Substitutions in a nanobody directed at an FHA domain-containing protein

The binder covers a largely β-stranded surface, with its neighbouring loops, on an FHA domain-containing protein from a Verrucomicrobiae bacterium. It is a nanobody of 119 residues. All structures and binding outcomes here are computed predictions, not measurements.

Target sequence: MALLIYKDTGGRYFDFIVPSKPFTIGRSTMADVSIPDDERMSRVHCEIRREGGHYYIRDLDSKNGTWVNQERIKKSQIKFGDKIKVGHTILAFDS

Starting binder: QVQLVESGGGLVQAGGSLRLSCTASGRTSSSKARAWFRQAPGKEREFLATVDWSDGETYYMDSVKGRFTISRDKGKNTVYLQMDSLKPEDTAVYYCTAGTNRFQLLRYWGQGTQVTVSS

A model of the two together, with the target as the first chain:
């Protein structure tokens, strides 16, 4: 089972249960991982999907970029143990 | 702040059934989902099932699909886990949590409720 583990701006920890279908991270309440209080996150910031047995993250033309292990990306493969930064939020990709 | 209390655990023979309850109190208006996890001694925490509070839409891990049913009673602010066809490998402490949606779940762990399935 794959998870995204993160803390919101209020200090509350969350587990996001990673689905088999593509999902989004963003400030919008319409995003699957929704963090409305992160003012540096774009409304629909990035997308994660599974392709060919691997996970990929794609930046959706965000204002402040999508970062994987401190490296700015447009599209990148991610693996368990990777850290994703969007806005002020750091999400750990874990099993 | 949401406070969650699990109950309904106990000792049951293999093949038996139990119904767990999780009652929420405190500030519940921001909580739009409930979920069940379990943890057996020496094992990692295992996600089991989640339910959307508003529309009742569910999601189950394959390991419990068909045996476990998550449901909610909005009037009692309570989520249930009906566990049927119990096996010794279901022995664990069961925890509930709340979330902002079915897949975005708080990492709150109370005391949980012990389920022991004897052979």
């Amino acid at each position: 089972m794959a998870l995204l583990i993160y803390k919101d701006t209020g200090g509350r920890y969350f587990d996001f249960i990673v689905p088999s279908k593509p999902f989004t991270i963003g400030r919008s309440t319409m995003a699957d991982v929704s963090i409305p209080d992160d003012e540096r996150m774009s409304r629909v910031h990035c997308e994660i999907r599974r392709e060919g047995g691997h996970y990929y993250i794609r930046d959706l033309d965000s204002k402040n970029g999508t970062w994987v292990n401190q490296e700015r990306i447009k599209k990148s493969q991610i693996k368990f143990g990777d850290k994703i930064k969007v806005g002020h939020t750091i999400l750990a990709f874990d099993s | 702040q949401v406070q969650l209390v699990e109950s309904g655990g106990g000792l049951v023979q293999a093949g038996g059934s139990l119904r767990l309850s999780c009652t929420a109190s405190g500030r519940t208006s921001s909580s739009k989902a409930r979920a069940w996890f379990r943890q057996a001694p020496g094992k990692e925490r295992e996600f089991l099932a989640t339910v959307d509070w508003s529309d009742g839409e569910t999601y189950y891990m394959d390991s419990v699909k068909g045996r476990f049913t998550i449901s909610r009673d909005k009037g009692k602010n309570t989520v249930y886990l009906q566990m049927d066809s119990l096996k010794p490998e279901d022995t664990a402490v069961y925890y509930c949590t709340a979330g902002t949606n079915r897949f975005q779940l708080l990492r709150y762990w109370g005391q949980g409720t012990q389920v022991t399935v004897s052979s």

Numbering is sequential along each chain and follows no antibody scheme. The binder's CDR3 loop lies along the target strand from R12 to I17 and reaches Y6, D32, V33 and S34. In the binder's framework, R45 forms a salt bridge with target D15, while F47 and M61 lean on target M1. Each mutant is made from the running best, initially the starting binder.

1. The substitutions are F to L at position 103 and R to N at position 107. Binder F103 packs against target F16 and I17, pairing backbones with I17. Binder R107 lies against target I5, Y13, F14 and D15, with a backbone hydrogen bond to Y13 and a salt bridge to D15. Put simply, the pair is predicted to make the binder stick far less tightly. No reliable pose emerges; losing the ring, the charge or both could be responsible.

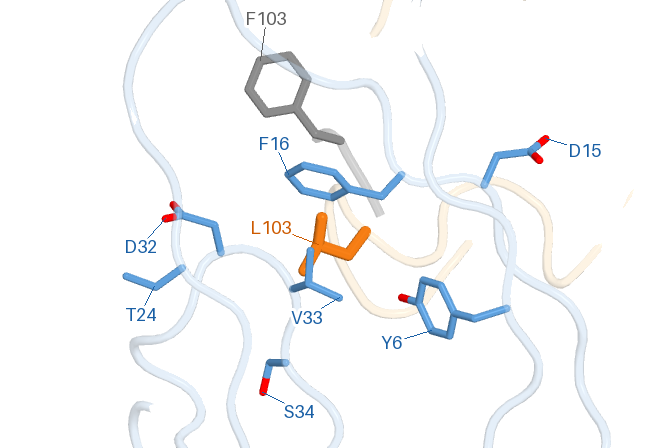
F to L at position 103, overlaid on the earlier pose near target Y6, F16 and V33, with the old side chain gray, the new one orange and target residues blue. In every panel, a dashed line is a polar contact in that particular model; the discussion ignores those that don't recur across predictions.

2. This mutant combines L to I at position 105 with R to T at position 107. Binder L105 pairs backbones with target D15 and rests on I17, while R107 supplies charge opposite D15. The mutant performs far worse than the running best in prediction. Its placement is uncertain. Threonine lacks arginine's reach and charge, although isoleucine's different branching may also matter.

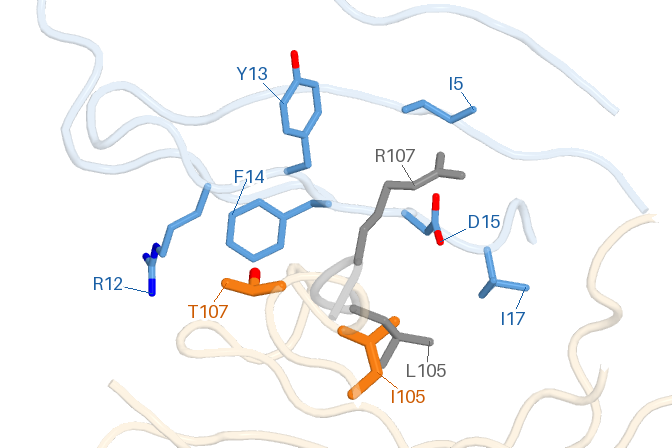
L to I at position 105 and R to T at position 107, overlaid on the earlier pose by target Y13, D15 and I17.

3. Next come T to L at position 100 and L to F at position 106. Both original residues touch target F14, and binder L106 also meets R12. The pair is expected to raise affinity, and becomes the running best. The new residues keep the same partners, though binder Q104 stops packing against target Y6. Larger nonpolar groups probably cover F14 more fully, but neither substitution can be credited separately.

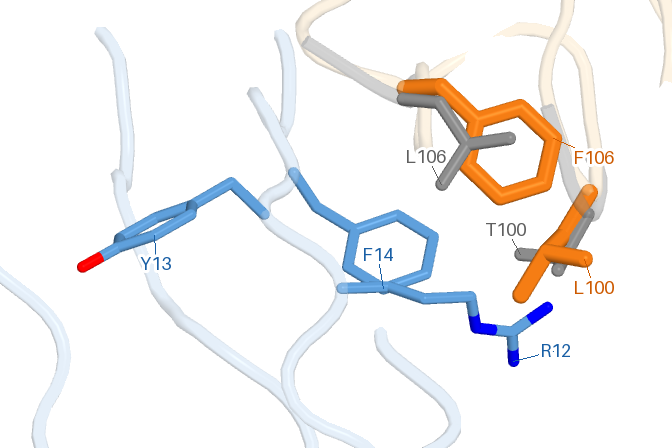
T to L at position 100 and L to F at position 106, with target R12, Y13 and F14.

4. F to L at position 106 accompanies R to P at position 107. Binder F106 covers target R12 and F14, and R107 engages Y13 and D15. The result is a far weaker predicted hit than the running best. The binder finds no dependable pose. Since the starting design accommodates leucine at 106, proline is the likelier cause.

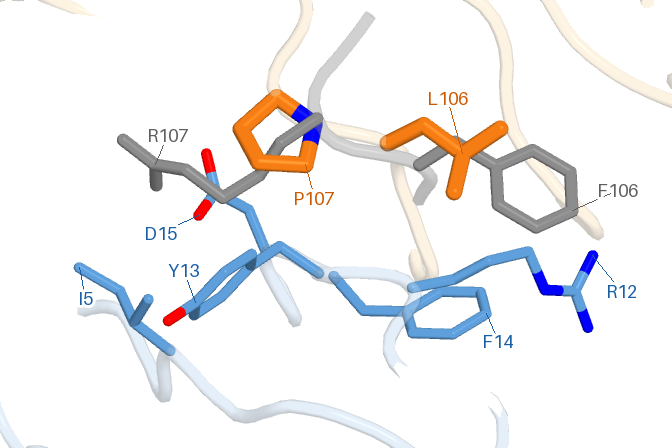
F to L at position 106 and R to P at position 107, with target R12 through D15.

5. The substitutions are L to R at position 105, which touches target D15 and I17, and F to E at position 106, which touches R12 and F14. Together they are predicted to loosen the binder's grip greatly. No convincing complex forms. Although the new charges might seem to complement target D15 and R12, they probably suit I17 and F14 poorly.

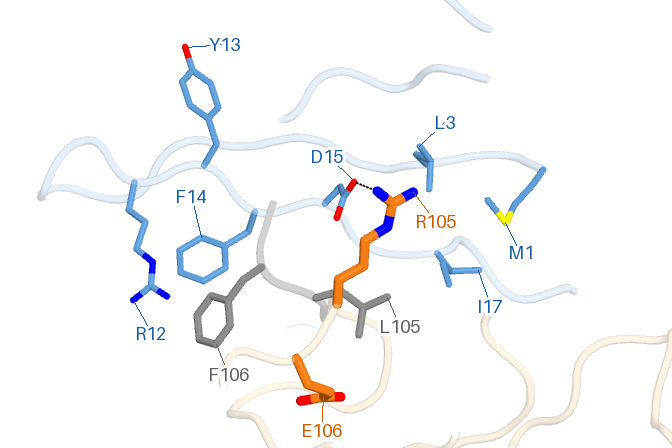
L to R at position 105 and F to E at position 106, with target R12, F14, D15 and I17.

6. F to L at position 103 is now made alone, replacing the ring beside target F16 and I17. Against the target, its modelled performance falls far below the running best. The pose is again unresolved. Leucine is also hydrophobic, so the site appears to need the size or flat shape of phenylalanine.

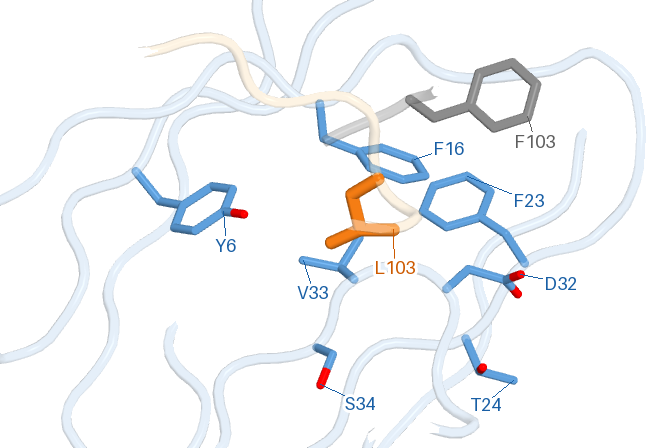
F to L at position 103, overlaid on the earlier pose near target Y6, F16 and V33.

7. R to P at position 107 is made alone, at the residue spanning target I5 and Y13 through D15. It is expected to lower affinity sharply. No trustworthy pose remains. Proline has neither a charge for D15 nor a backbone NH for strand pairing, and either loss could contribute.

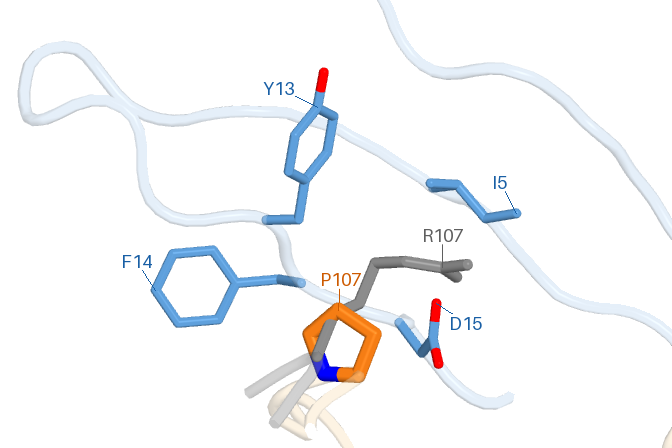
R to P at position 107, with target I5, Y13, F14 and D15.

8. L to P at position 105 alters the residue that hydrogen-bonds to the backbone of target D15 and packs against I17. This binder is a much weaker computed hit than the running best. It cannot be placed with confidence, plausibly because proline's constrained backbone disrupts pairing with the target strand.

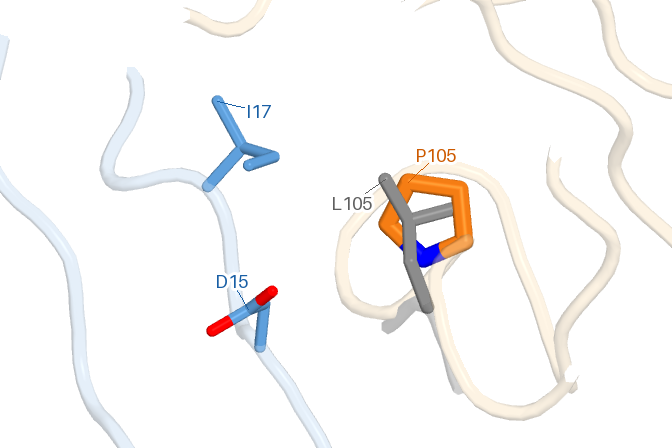
L to P at position 105, overlaid on the earlier pose beside target D15 and I17.

9. L to H at position 105 replaces the same contact with target D15 and I17. The binder is predicted to stick far less tightly. Its position is again uncertain. Histidine retains a backbone NH, so the side chain itself seems to matter: a polar ring may fit poorly against I17.

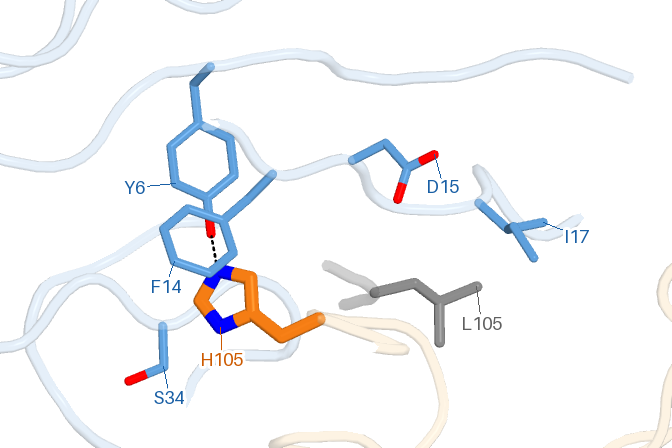
L to H at position 105, with target Y6, F14, D15 and I17.

10. This mutant has L to A at position 100 and F to P at position 106. Both original residues cover target F14, and F106 also meets R12. In prediction it fares far worse than the running best. Neither new residue holds a lasting contact, and the binder shifts, bringing its Y59 against target P19, S20 and K21. Binder F47 leaves target M1, F103 leaves F16, and Q104 loses its hydrogen bond to Y6. Packing around F14 probably helps hold the whole loop in place.

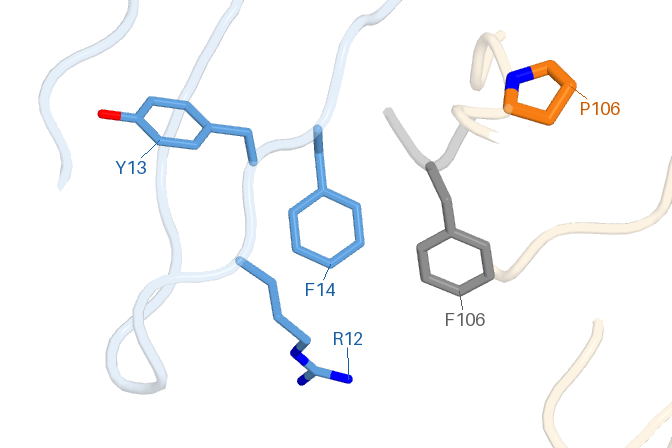
F to P at position 106, with target R12, Y13 and F14.

11. The substitutions are T to A at position 58, in CDR2, and N to K at position 101. Binder T58 has no persistent target contact, and N101 only grazes target D32 in the running best. The pair is expected to raise affinity and is carried forward. A58 likewise makes no regular contact, whereas K101 hydrogen-bonds to the backbone of target T29 and A31. Lysine's reach toward these carbonyls is a plausible explanation, though the two substitutions are not separated.

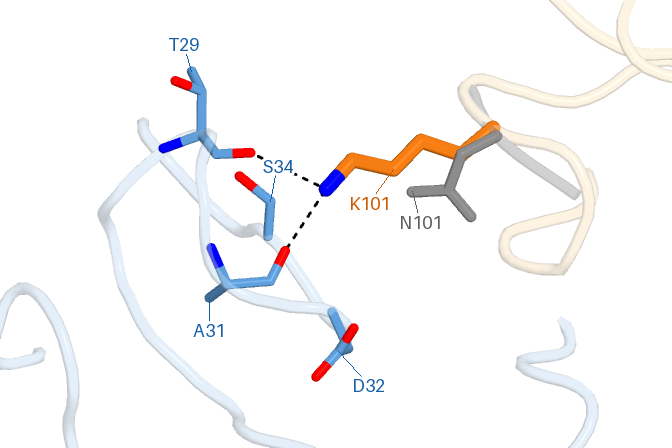
N to K at position 101, with target T29, A31, D32 and S34.

12. Y to K at position 108 changes a residue that lightly brushes target G11, R12 and Y13. This binder is a stronger predicted hit and becomes the running best. K108 makes no sustained contact with the target, so the contacts do not explain the gain.

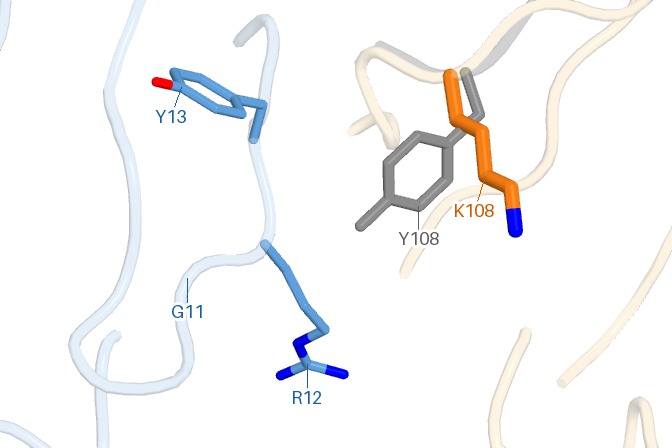
Y to K at position 108, with target G11, R12 and Y13.

13. L to Y at position 105 is paired with R to K at position 107. The original residues both engage target D15, with L105 also on I17 and R107 on I5, Y13 and F14. The pair is predicted to make the binder hold far less tightly. Yet both new residues keep those contacts, including the salt bridge, and binder F37 now meets target I17. The contacts leave the loss unexplained; tyrosine's bulk or lysine's smaller charged group may give a poorer fit.

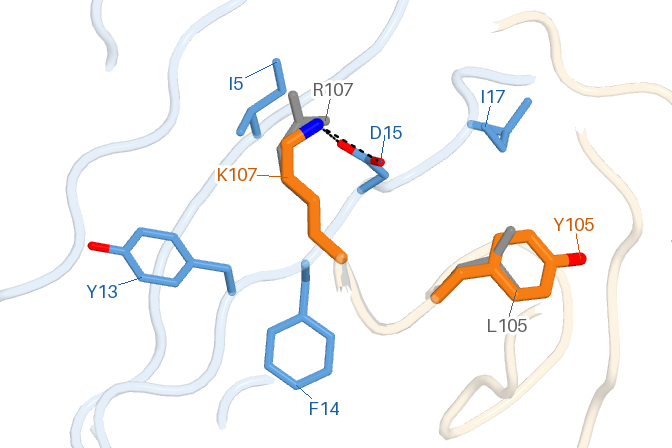
L to Y at position 105 and R to K at position 107, with target I5, Y13, D15 and I17.

14. The substitutions are F to Y at position 103 and L to G at position 105. Both original residues touch target I17, with F103 also on F16 and L105 paired to D15. Modelled performance is far below the running best. No clear pose results. Glycine removes packing and adds flexibility, which may suffice, so the effect of tyrosine's hydroxyl is unknown.

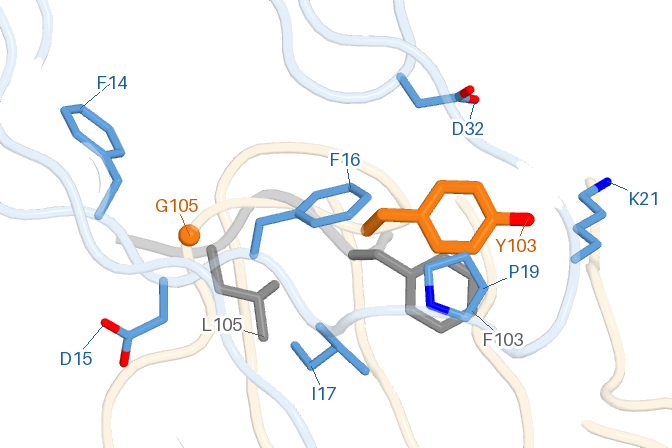
F to Y at position 103 and L to G at position 105, with target D15, F16 and I17.

15. K to L at position 101 comes with F to R at position 106. Binder K101 bonds to the backbone of target T29 and A31, and F106 covers R12 and F14. The pair is expected to lower affinity greatly. The complex is poorly defined. Leucine's side chain cannot donate hydrogen bonds, and arginine may be repelled by target R12; either could contribute.

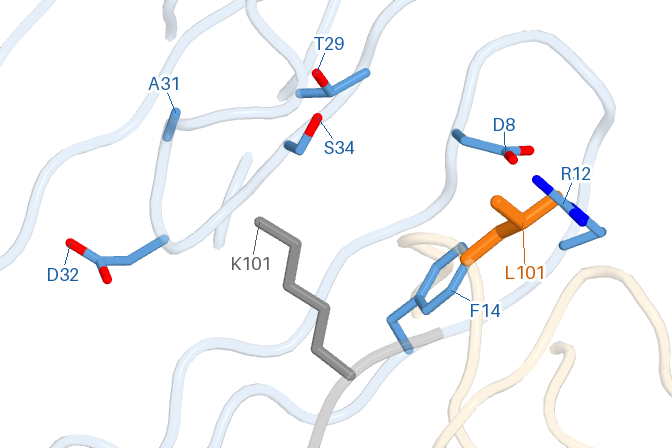
K to L at position 101, overlaid on the earlier pose near target T29, A31 and D32.

16. F to M at position 103 joins L to G at position 105, changing the residues that lie along target D15, F16 and I17. This is a far weaker predicted hit than the running best. No secure pose is found. Losing both the ring and the leucine probably leaves too little packing around I17, though their shares cannot be separated.

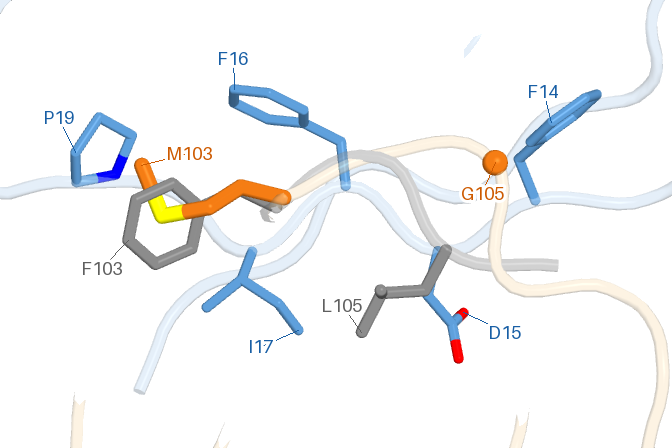
F to M at position 103 and L to G at position 105, overlaid on the earlier pose by target D15, F16 and I17.

The best design overall is mutant 12, which carries A58, L100, K101, F106 and K108. Its interface is confidently modelled, and it is predicted to bind far better than the starting binder.

Final binder: QVQLVESGGGLVQAGGSLRLSCTASGRTSSSKARAWFRQAPGKEREFLATVDWSDGEAYYMDSVKGRFTISRDKGKNTVYLQMDSLKPEDTAVYYCTAGLKRFQLFRKWGQGTQVTVSS

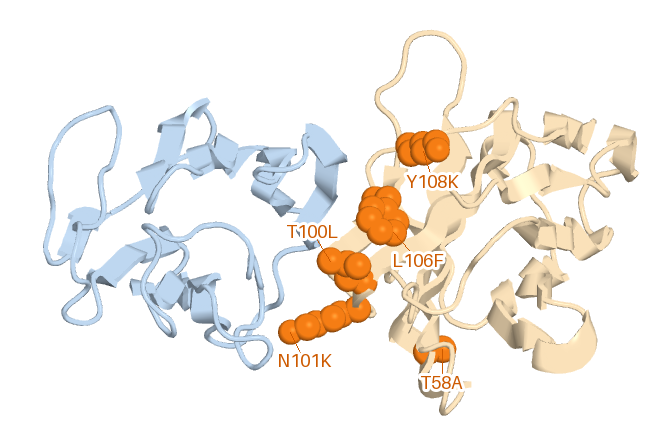
The final complex, with the target pale blue, the binder pale orange and side chains that differ from the start as orange spheres.

For this target, the predictions favor a CDR3 that pairs its backbone with target Y13, D15 and I17. They favor phenylalanine at binder position 103 against F16 and I17, leucine at 105 against I17, and arginine at 107 to lie across the strand and meet D15. Bulky nonpolar residues at 100 and 106, favored as a pair, cover target F14. Lysine at 101, introduced together with alanine at 58, reaches the backbone of target T29 and A31, and lysine is preferred to tyrosine at 108 for no evident reason. Binder Q104, F47 and M61 also contact the target but are never varied.

The predictions disfavor proline in the paired segment, leucine at 103 and histidine at 105. Combinations that shrink the cover over target F14 or put a charge at 106 also fare badly. Even a mutant that keeps its contacts can lose much predicted affinity, so side-chain shape appears to matter as well as chemical class.